The binder covers a mixed surface of the UPF0303 protein CLV28_1370 from Actinomycetes. Built mostly from helices and loops, this surface combines tryptophan rings, stretches of small residues with accessible backbone, and side chains of both charges.

Target sequence: MPAPEPQTLEHVENELRELTFTTFTHEDAWRLGCLLVEMATEREHPVAIDVRRGHQQVFHAALEGSTPDNDSWIVRKVRVVERFGAASYVMNLRAQARGVSFTEWQQLPWQEYAAAGGAVPVVVEGVGPVGVVTVSGLRQEEDHALVVEAMRIHMAGEQD

The starting design is a minibinder of 93 residues: MSPEELEERRRRSIARAEEALREILRREYPELAGAARIEVQVEYYNNSPKFAQVVLYVRFYDADGRLLARGRFTADIDFPDDEVTATAPLSLA

A model of the two together, with the target as the first chain:
């Protein structure tokens, strides 16, 4: 039997704690975006992909089957990461643990904030959060998992 | 899609999720289906052109205002037909 899905708050928080970058330049952001495009294309995922460093959009791609709605979801997920310093899936799971909707819990408009998986802060050791990597187009847990997988692959490739 | 079309899709998706929950309540939890008051809080995730996920946080009260149960229900709604294609089990506390 495979291990439980990474959908419990504790599991997701532990998983993300291990994703600490040593550096995150524009080149890193571009390479990570290209990796996500490669992964999503191979799997035929109808997603939009966005990588931001600071307040600058360094990479954005809309793959076949994605729509302008996905761009709206990206912005709303990014706002959650920027406001709370946590992955959008973590905020979703925190709301779930509290038994209350995210928008009621935080008193925020649903039109502007989306606590749905798929946006993950880039945290640099000794610096803190410096960017956001976002996917929109799959189930929220799958959007989240794709970003995490890409981050792991990217970080492993830096050891060369 | 316009803001108006997105809001209409949201309303339809929520309505379908609520209908699915009522069907489950009638079948499996008749005491809760007959609760004097049912309060619902909604989370809506339309992250795909093909479907939405709707989460309903539900509280059931008797005629005296006592909390009978709290629940969490999740439904996937497929577009364009607004068909419920998957549900997570109703989680009660």
């Amino acid at each position: 039997m495979p291990a439980p899905e990474p959908q419990t708050l504790e599991h997701v928080e532990n998983e993300l704690r291990e994703l600490t970058f040593t550096t995150f330049t524009h080149e890193d952001a571009w390479r990570l975006g290209c990796l996500l495009v490669e992964m999503a294309t191979e799997r035929e995922h109808p997603v939009a992909i966005d990588v931001r460093r600071g307040h600058q959009q360094v990479f954005h791609a809309a793959l076949e089957g994605s729509t302008p709605d996905n761009d709206s979801w990206i912005v709303r997920k990014v706002r959650v990461v920027e406001r709370f310093g946590a992955a959008s899936y973590v905020m979703n799971l925190r709301a779930q643990a509290r038994g209350v909707s995210f928008t009621e819990w935080q008193q925020l408009p649903w039109q502007e904030y989306a606590a749905a998986g798929g946006a993950v802060p880039v945290v640099v050791e000794g610096v803190g959060p410096v960017g956001v990597v976002t996917v929109s187009g799959l189930r929220q847990e799958e959007d989240h998992a794709l970003v995490v997988e890409a981050m792991r692959i990217h970080m492993a490739g830096e050891q060369d | 899609m316009s803001p108006e079309e997105l809001e209409e899709r949201r309303r339809r998706s929520i309505a379908r999720a609520e209908e699915a929950l009522r069907e489950i309540l009638r079948r499996e939890y008749p005491e809760l289906a007959g609760a004097a008051r049912i309060e619902v809080q909604v989370e809506y995730y339309n992250n795909s052109p093909k479907f939405a996920q709707v989460v309903l946080y539900v509280r059931f009260y008797d005629a005296d205002g006592r909390l009978l149960a709290r629940g969490r229900f999740t439904a996937d709604i497929d577009f364009p037909d607004d068909e419920v294609t998957a549900t997570a089990p109703l989680s009660l506390a």

All structures and binding outcomes here come from prediction, not measurement. Each candidate is made from the best design so far, called the reference, and is compared with it.

## Candidate 1: F51I

With F51I, the predicted affinity of the binder for the target falls. The substitution replaces an aromatic ring in the binder's second strand with a smaller, branched side chain. Neither design can be placed reliably on the target, so contacts cannot explain the difference. The starting design remains the reference.

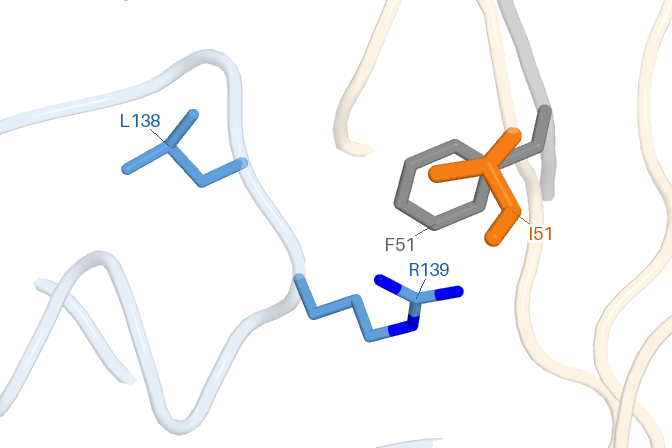
F51I near target L138 and R139, with the old side chain in gray, the new one in orange and target residues in blue. Throughout, dashed lines are the polar contacts of just the one model drawn; only those that persist from model to model count as bonds in the text.

## Candidate 2: Q41S

Upon Q41S, the complex is predicted to form far more readily. A defined binding mode emerges, in which S41, in the binder's first strand, hydrogen bonds to the backbone and side chain of target S101 and to target E104. The short serine probably allows a close approach that the longer glutamine hinders. This candidate becomes the reference.

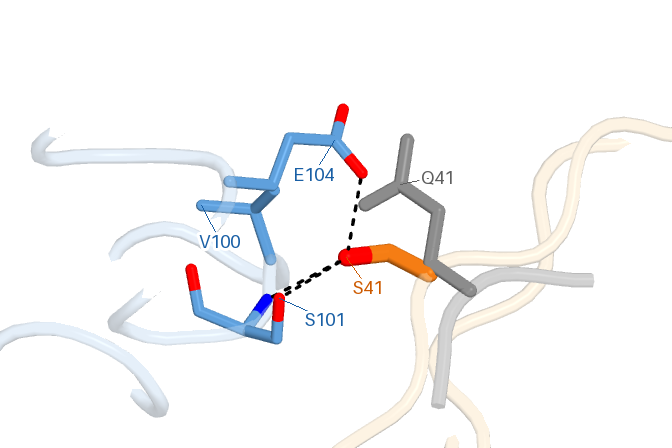
Q41S beside target V100, S101 and E104.

## Candidate 3: Y57H

For Y57H, the model expects binding to fall sharply. In the reference, Y57 of the binder's second strand lies against target Q96, G99, V100 and S101. With histidine, no dependable arrangement of the complex is found. The smaller, more polar ring may cover this patch too poorly, and the substitution is dropped.

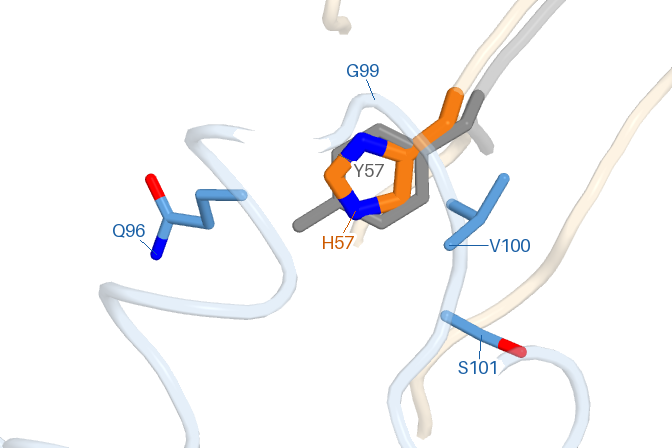
Y57H with target Q96, G99, V100 and S101.

## Candidate 4: V42Q+Y57K

As for V42Q+Y57K, the binder ends up binding much worse in the prediction. Binder V42, in the first strand, only grazes target S101, whereas Y57 covers a whole patch, and the candidate has no settled position on the target. Exchanging the ring for a flexible, charged lysine is the likelier cause, although the two effects are not separated. Neither substitution is kept.

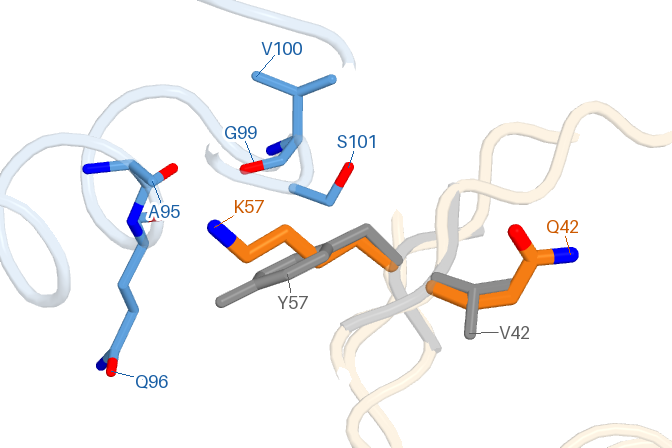
V42Q+Y57K superposed on the reference pose, with target A95, Q96, G99, V100 and S101.

## Candidate 5: Y57N

With Y57N, the computed affinity drops steeply. The tyrosine's packing against target Q96 and G99 to S101 gives way to an uncertain placement of the whole binder. Asparagine can form hydrogen bonds but offers little nonpolar surface, which suggests that polarity alone is insufficient here. The reference stands.

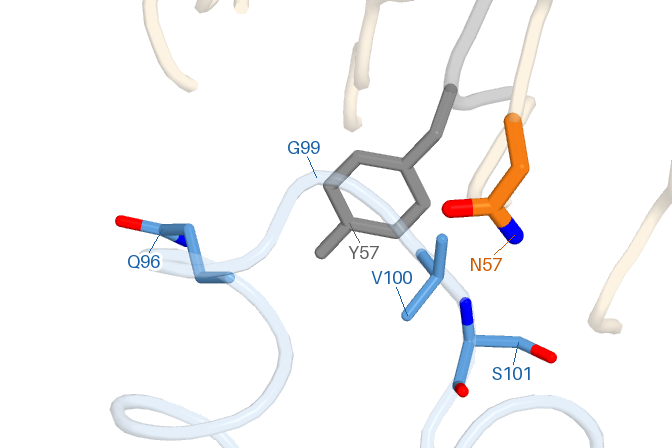
Y57N facing target Q96, G99, V100 and S101.

## Candidate 6: E19A+Y57H

Upon E19A+Y57H, the modelled complex forms far less readily. E19, in the binder's first helix, has no persistent contact with the target, while Y57H again removes the tyrosine beside target V100. The binding mode is undefined, as with Y57H alone, so the alanine provides no evident rescue. Both substitutions are discarded.

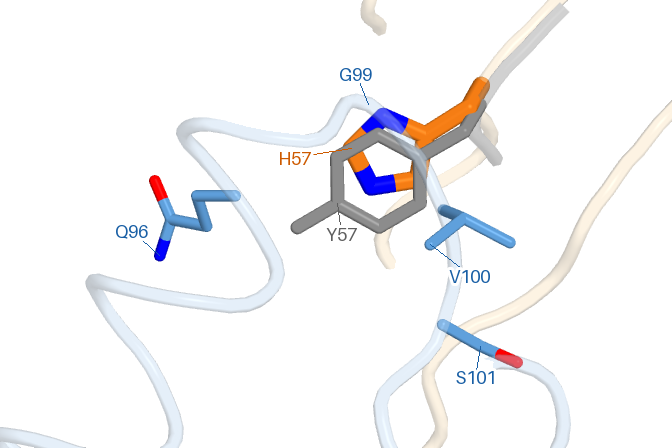
The Y57H substitution of this pair, near target Q96, G99, V100 and S101.

## Candidate 7: E43K

For E43K, binding is expected to fall greatly. E43, in the binder's first strand, rests on target S101 and hydrogen bonds to the backbone of target F102. Lysine cannot accept a hydrogen bond from a backbone amide as a carboxylate can, which plausibly explains why the candidate no longer docks convincingly. E43 is retained.

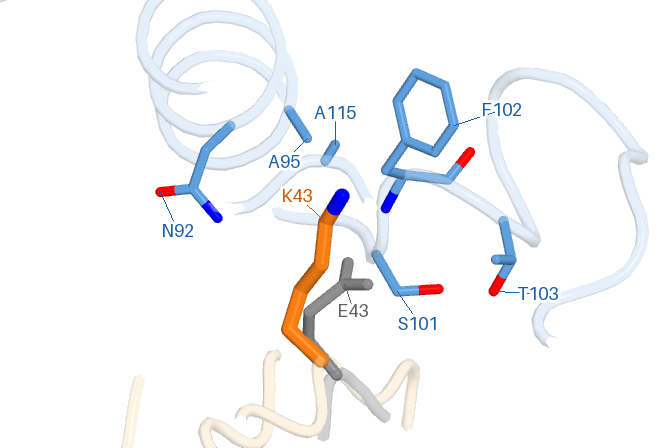
E43K superposed on the reference pose, with target residues including S101, F102 and T103.

## Candidate 8: P49N

As for P49N, the binder is predicted to bind about as well as before. Proline in this binder loop packs against target T67, which asparagine only brushes. Nearby, binder Y45 gains contact with target Q140 and binder N46 a hydrogen bond to target D69, while binder N47 trades a hydrogen bond to target S136 for packing on L138. These changes appear to balance, and the reference is unchanged.

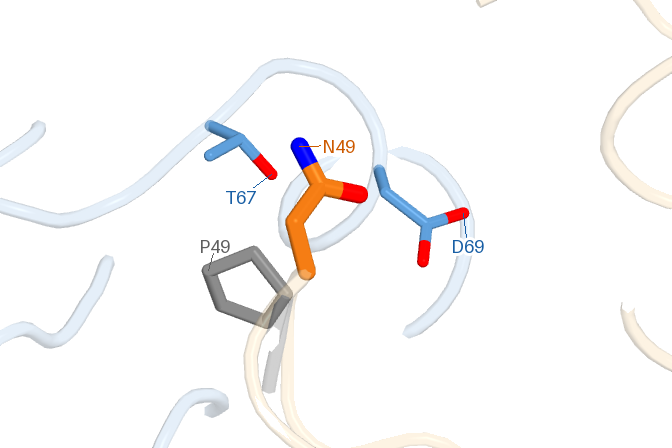
P49N next to target T67 and D69.

## Candidate 9: Y57V

With Y57V, the predicted affinity falls by a wide margin. The binder again lacks a reliable placement. Valine is hydrophobic and suits a strand, but is probably too short to span target Q96, G99, V100 and S101 as tyrosine does. Y57 stays.

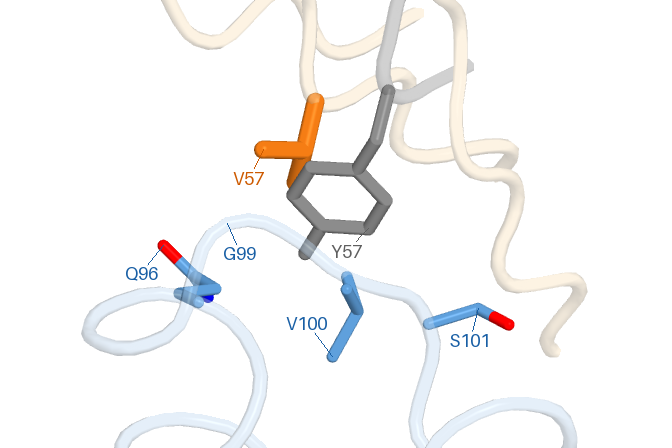
Y57V opposite target Q96, G99, V100 and S101.

## Candidate 10: S41R+Y57F

Upon S41R+Y57F, the complex is computed to form much less readily. Both original binder residues engage target S101, and without them no clear binding mode remains. Arginine may be too bulky for the serine's site, or the tyrosine hydroxyl may matter. The pair is rejected, leaving open whether phenylalanine alone would serve.

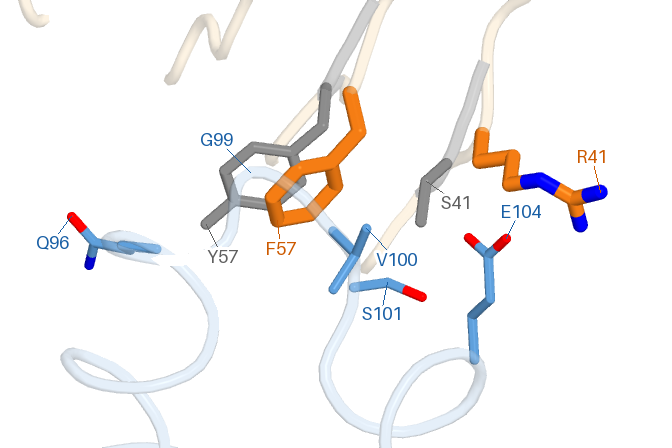
S41R+Y57F with target Q96, G99, V100, S101 and E104.

## Candidate 11: N46A

For N46A, the model expects binding to rise. Before and after, this binder loop residue packs against target W73 and hydrogen bonds to it through the backbone, so the contacts do not explain the gain. One possibility is that a methyl group is easier to bury beside the indole ring than a polar amide. N46A joins Q41S in the reference.

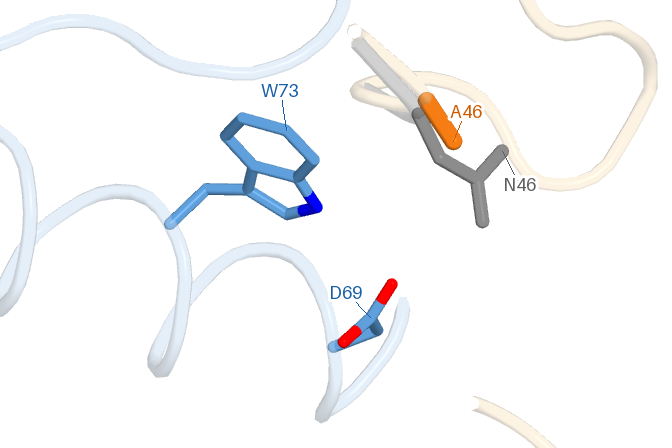
N46A beside target D69 and W73.

## Candidate 12: R10E

As for R10E, the binder ends up with far weaker predicted binding. R10, in the binder's first helix, lies against target W110, whereas glutamate finds no lasting partner. Binder L6 and E7 lose their packing on target D69 and W110, respectively, and binder S41 loses its bond to the target S101 backbone. New contacts from binder S48 to target G137 and binder F51 to target L138 do not compensate. Arginine, whose flat cationic group suits an aromatic face, may anchor the helix and is retained.

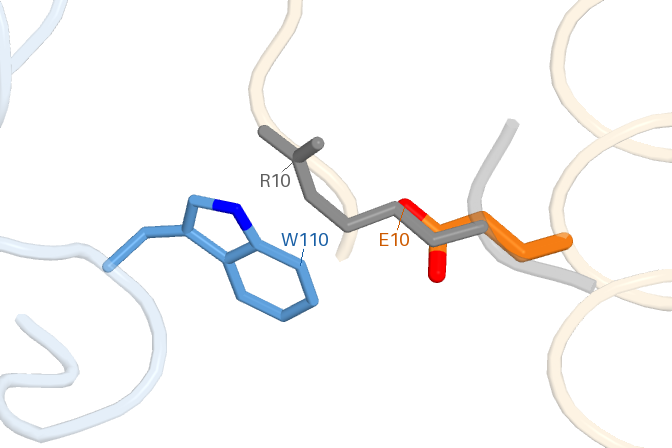
R10E next to target W110.

## Candidate 13: V40S+Y45L

With V40S+Y45L, the modelled affinity rises. Both positions lie in the binder's first strand and keep their contacts: residue 40 skims target E104, and residue 45 packs against target A116. Binder S41 gains packing on target E104 and gives up its hydrogen bond to the S101 side chain. These modest changes offer no clear explanation, and neither substitution can be credited alone. Both enter the reference.

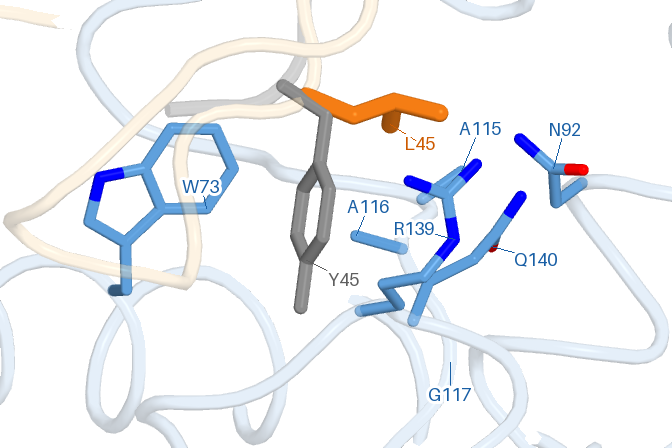
Y45L among target residues including W73, A115, A116 and Q140.

## Candidate 14: V42T+Q53K

Upon V42T+Q53K, the complex is expected to form about as readily as before. Threonine keeps valine's marginal contact with target S101. In the binder's second strand, residue 53 exchanges a glancing contact with target R139 for one with E141, without forming a salt bridge. Binder N47 gains a hydrogen bond to target S136, to no evident net benefit. The pair is not carried forward.

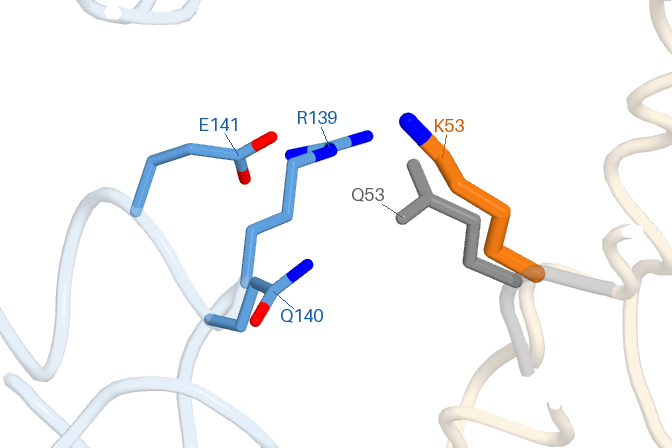
Q53K near target R139, Q140 and E141.

## Candidate 15: N47E

For N47E, binding is predicted to fall. In the binder loop, N47 hydrogen bonds to target K77 and, through its backbone, to target N70 and the G137 backbone. Glutamate instead leans on target W73, and the binder shifts. Binder F51 and Q53 gain packing along target G137 to R139, but binder L6 and E7 lose theirs, and S41 releases the target S101 backbone. The compact, neutral amide seems to fit this polar site better and is kept.

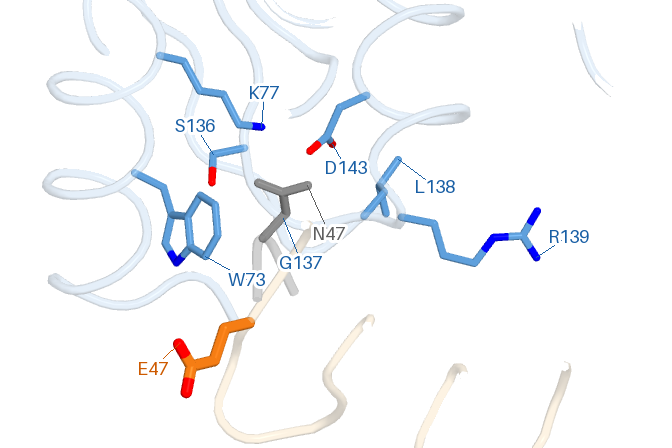
N47E amid target residues including W73, K77, S136 and G137.

## Candidate 16: Q53E

As for Q53E, the binder ends up binding better in the model. A faint contact with target R139 becomes a salt bridge, and binder N47 gains packing on target G137. The attraction apparently outweighs the nearby like charge of target E141, a reading consistent with the lack of gain in the candidate carrying lysine here. Q53E is added to the reference.

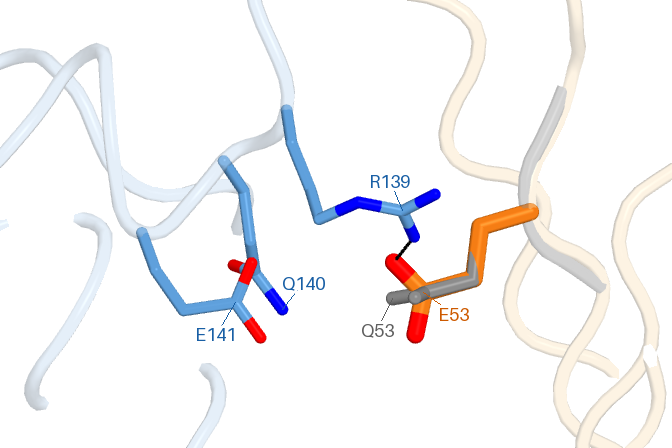
Q53E with target R139, Q140 and E141.

## Candidate 17: F51R+Y57H

With F51R+Y57H, the computed affinity falls markedly. Binder F51 packs against target R139, whereas arginine makes no stable contact, perhaps through charge repulsion. Binder H57 still meets target Q96, G99 and V100 but misses S101. Binder S41 moves its packing from target E104 to V100 and regains a hydrogen bond to S101, while binder R72 leaves target Q96. Either substitution could contribute to the loss, and neither is adopted.

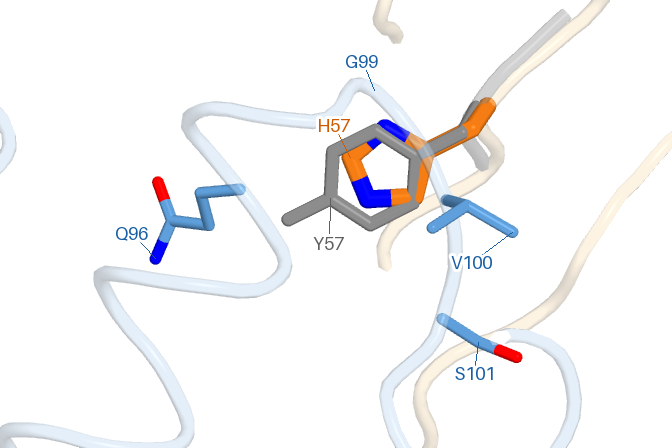
Y57H alongside target Q96, G99, V100 and S101.

## Candidate 18: E43Y+Y57I

Upon E43Y+Y57I, the complex is predicted to form far less readily. The pair removes both the carboxylate that bonds to the target F102 backbone and the ring that covers target Q96 and G99 to S101. The binder's position becomes uncertain, as with earlier single substitutions at either site, though the share of each is unknown. The reference is retained.

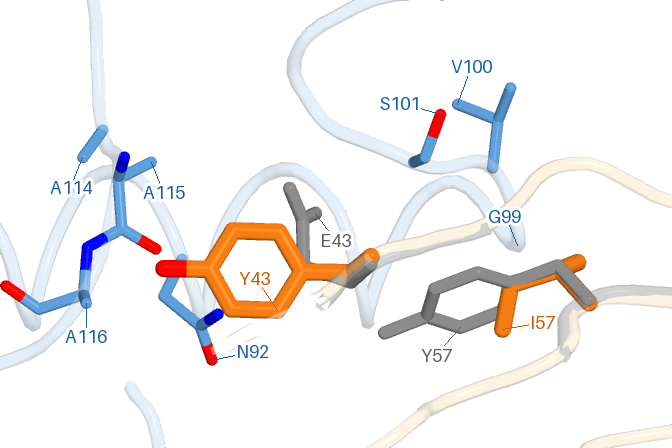
E43Y+Y57I superposed on the reference pose, with target residues including N92, V100, S101 and A115.

## The resulting design

The best design is candidate 16, which carries V40S+Q41S+Y45L+N46A+Q53E. Its interface is modelled with confidence, and its predicted binding is far better than that of the starting design.

Final sequence: MSPEELEERRRRSIARAEEALREILRREYPELAGAARIESSVEYLANSPKFAEVVLYVRFYDADGRLLARGRFTADIDFPDDEVTATAPLSLA

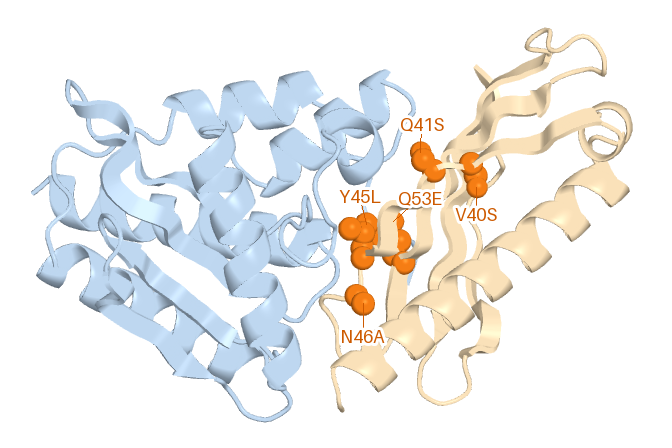
The final complex, with the target in pale blue, the binder in pale orange and side chains that differ from the start as orange spheres.

Along target Q96 to E104, the predictions favor a small hydrogen-bonding serine at binder position 41, a glutamate at 43 to meet the target backbone, and a broad tyrosine ring at 57. Binder R59 adds a salt bridge to target E104 and binder R72 rests on target Q96, although neither is tested by substitution.

Around target W73, they favor alanine at binder position 46 and a neutral asparagine at 47, with binder Y44 also lying against the indole. Binder L45, on target A116, is supported only together with S40. Target R139 is best met by acidic and aromatic partners: binder E53 and the untested D76 form salt bridges while F51 packs against it. At target W110, arginine is preferred to glutamate at binder position 10.

The predictions disfavor replacing binder Y57 with smaller side chains, whether polar or aliphatic, reversing the charge at 10 or 43, and placing glutamate at 47. Long side chains at 41 and loss of the ring at 51 also appear unfavorable, though part of that evidence comes from paired substitutions.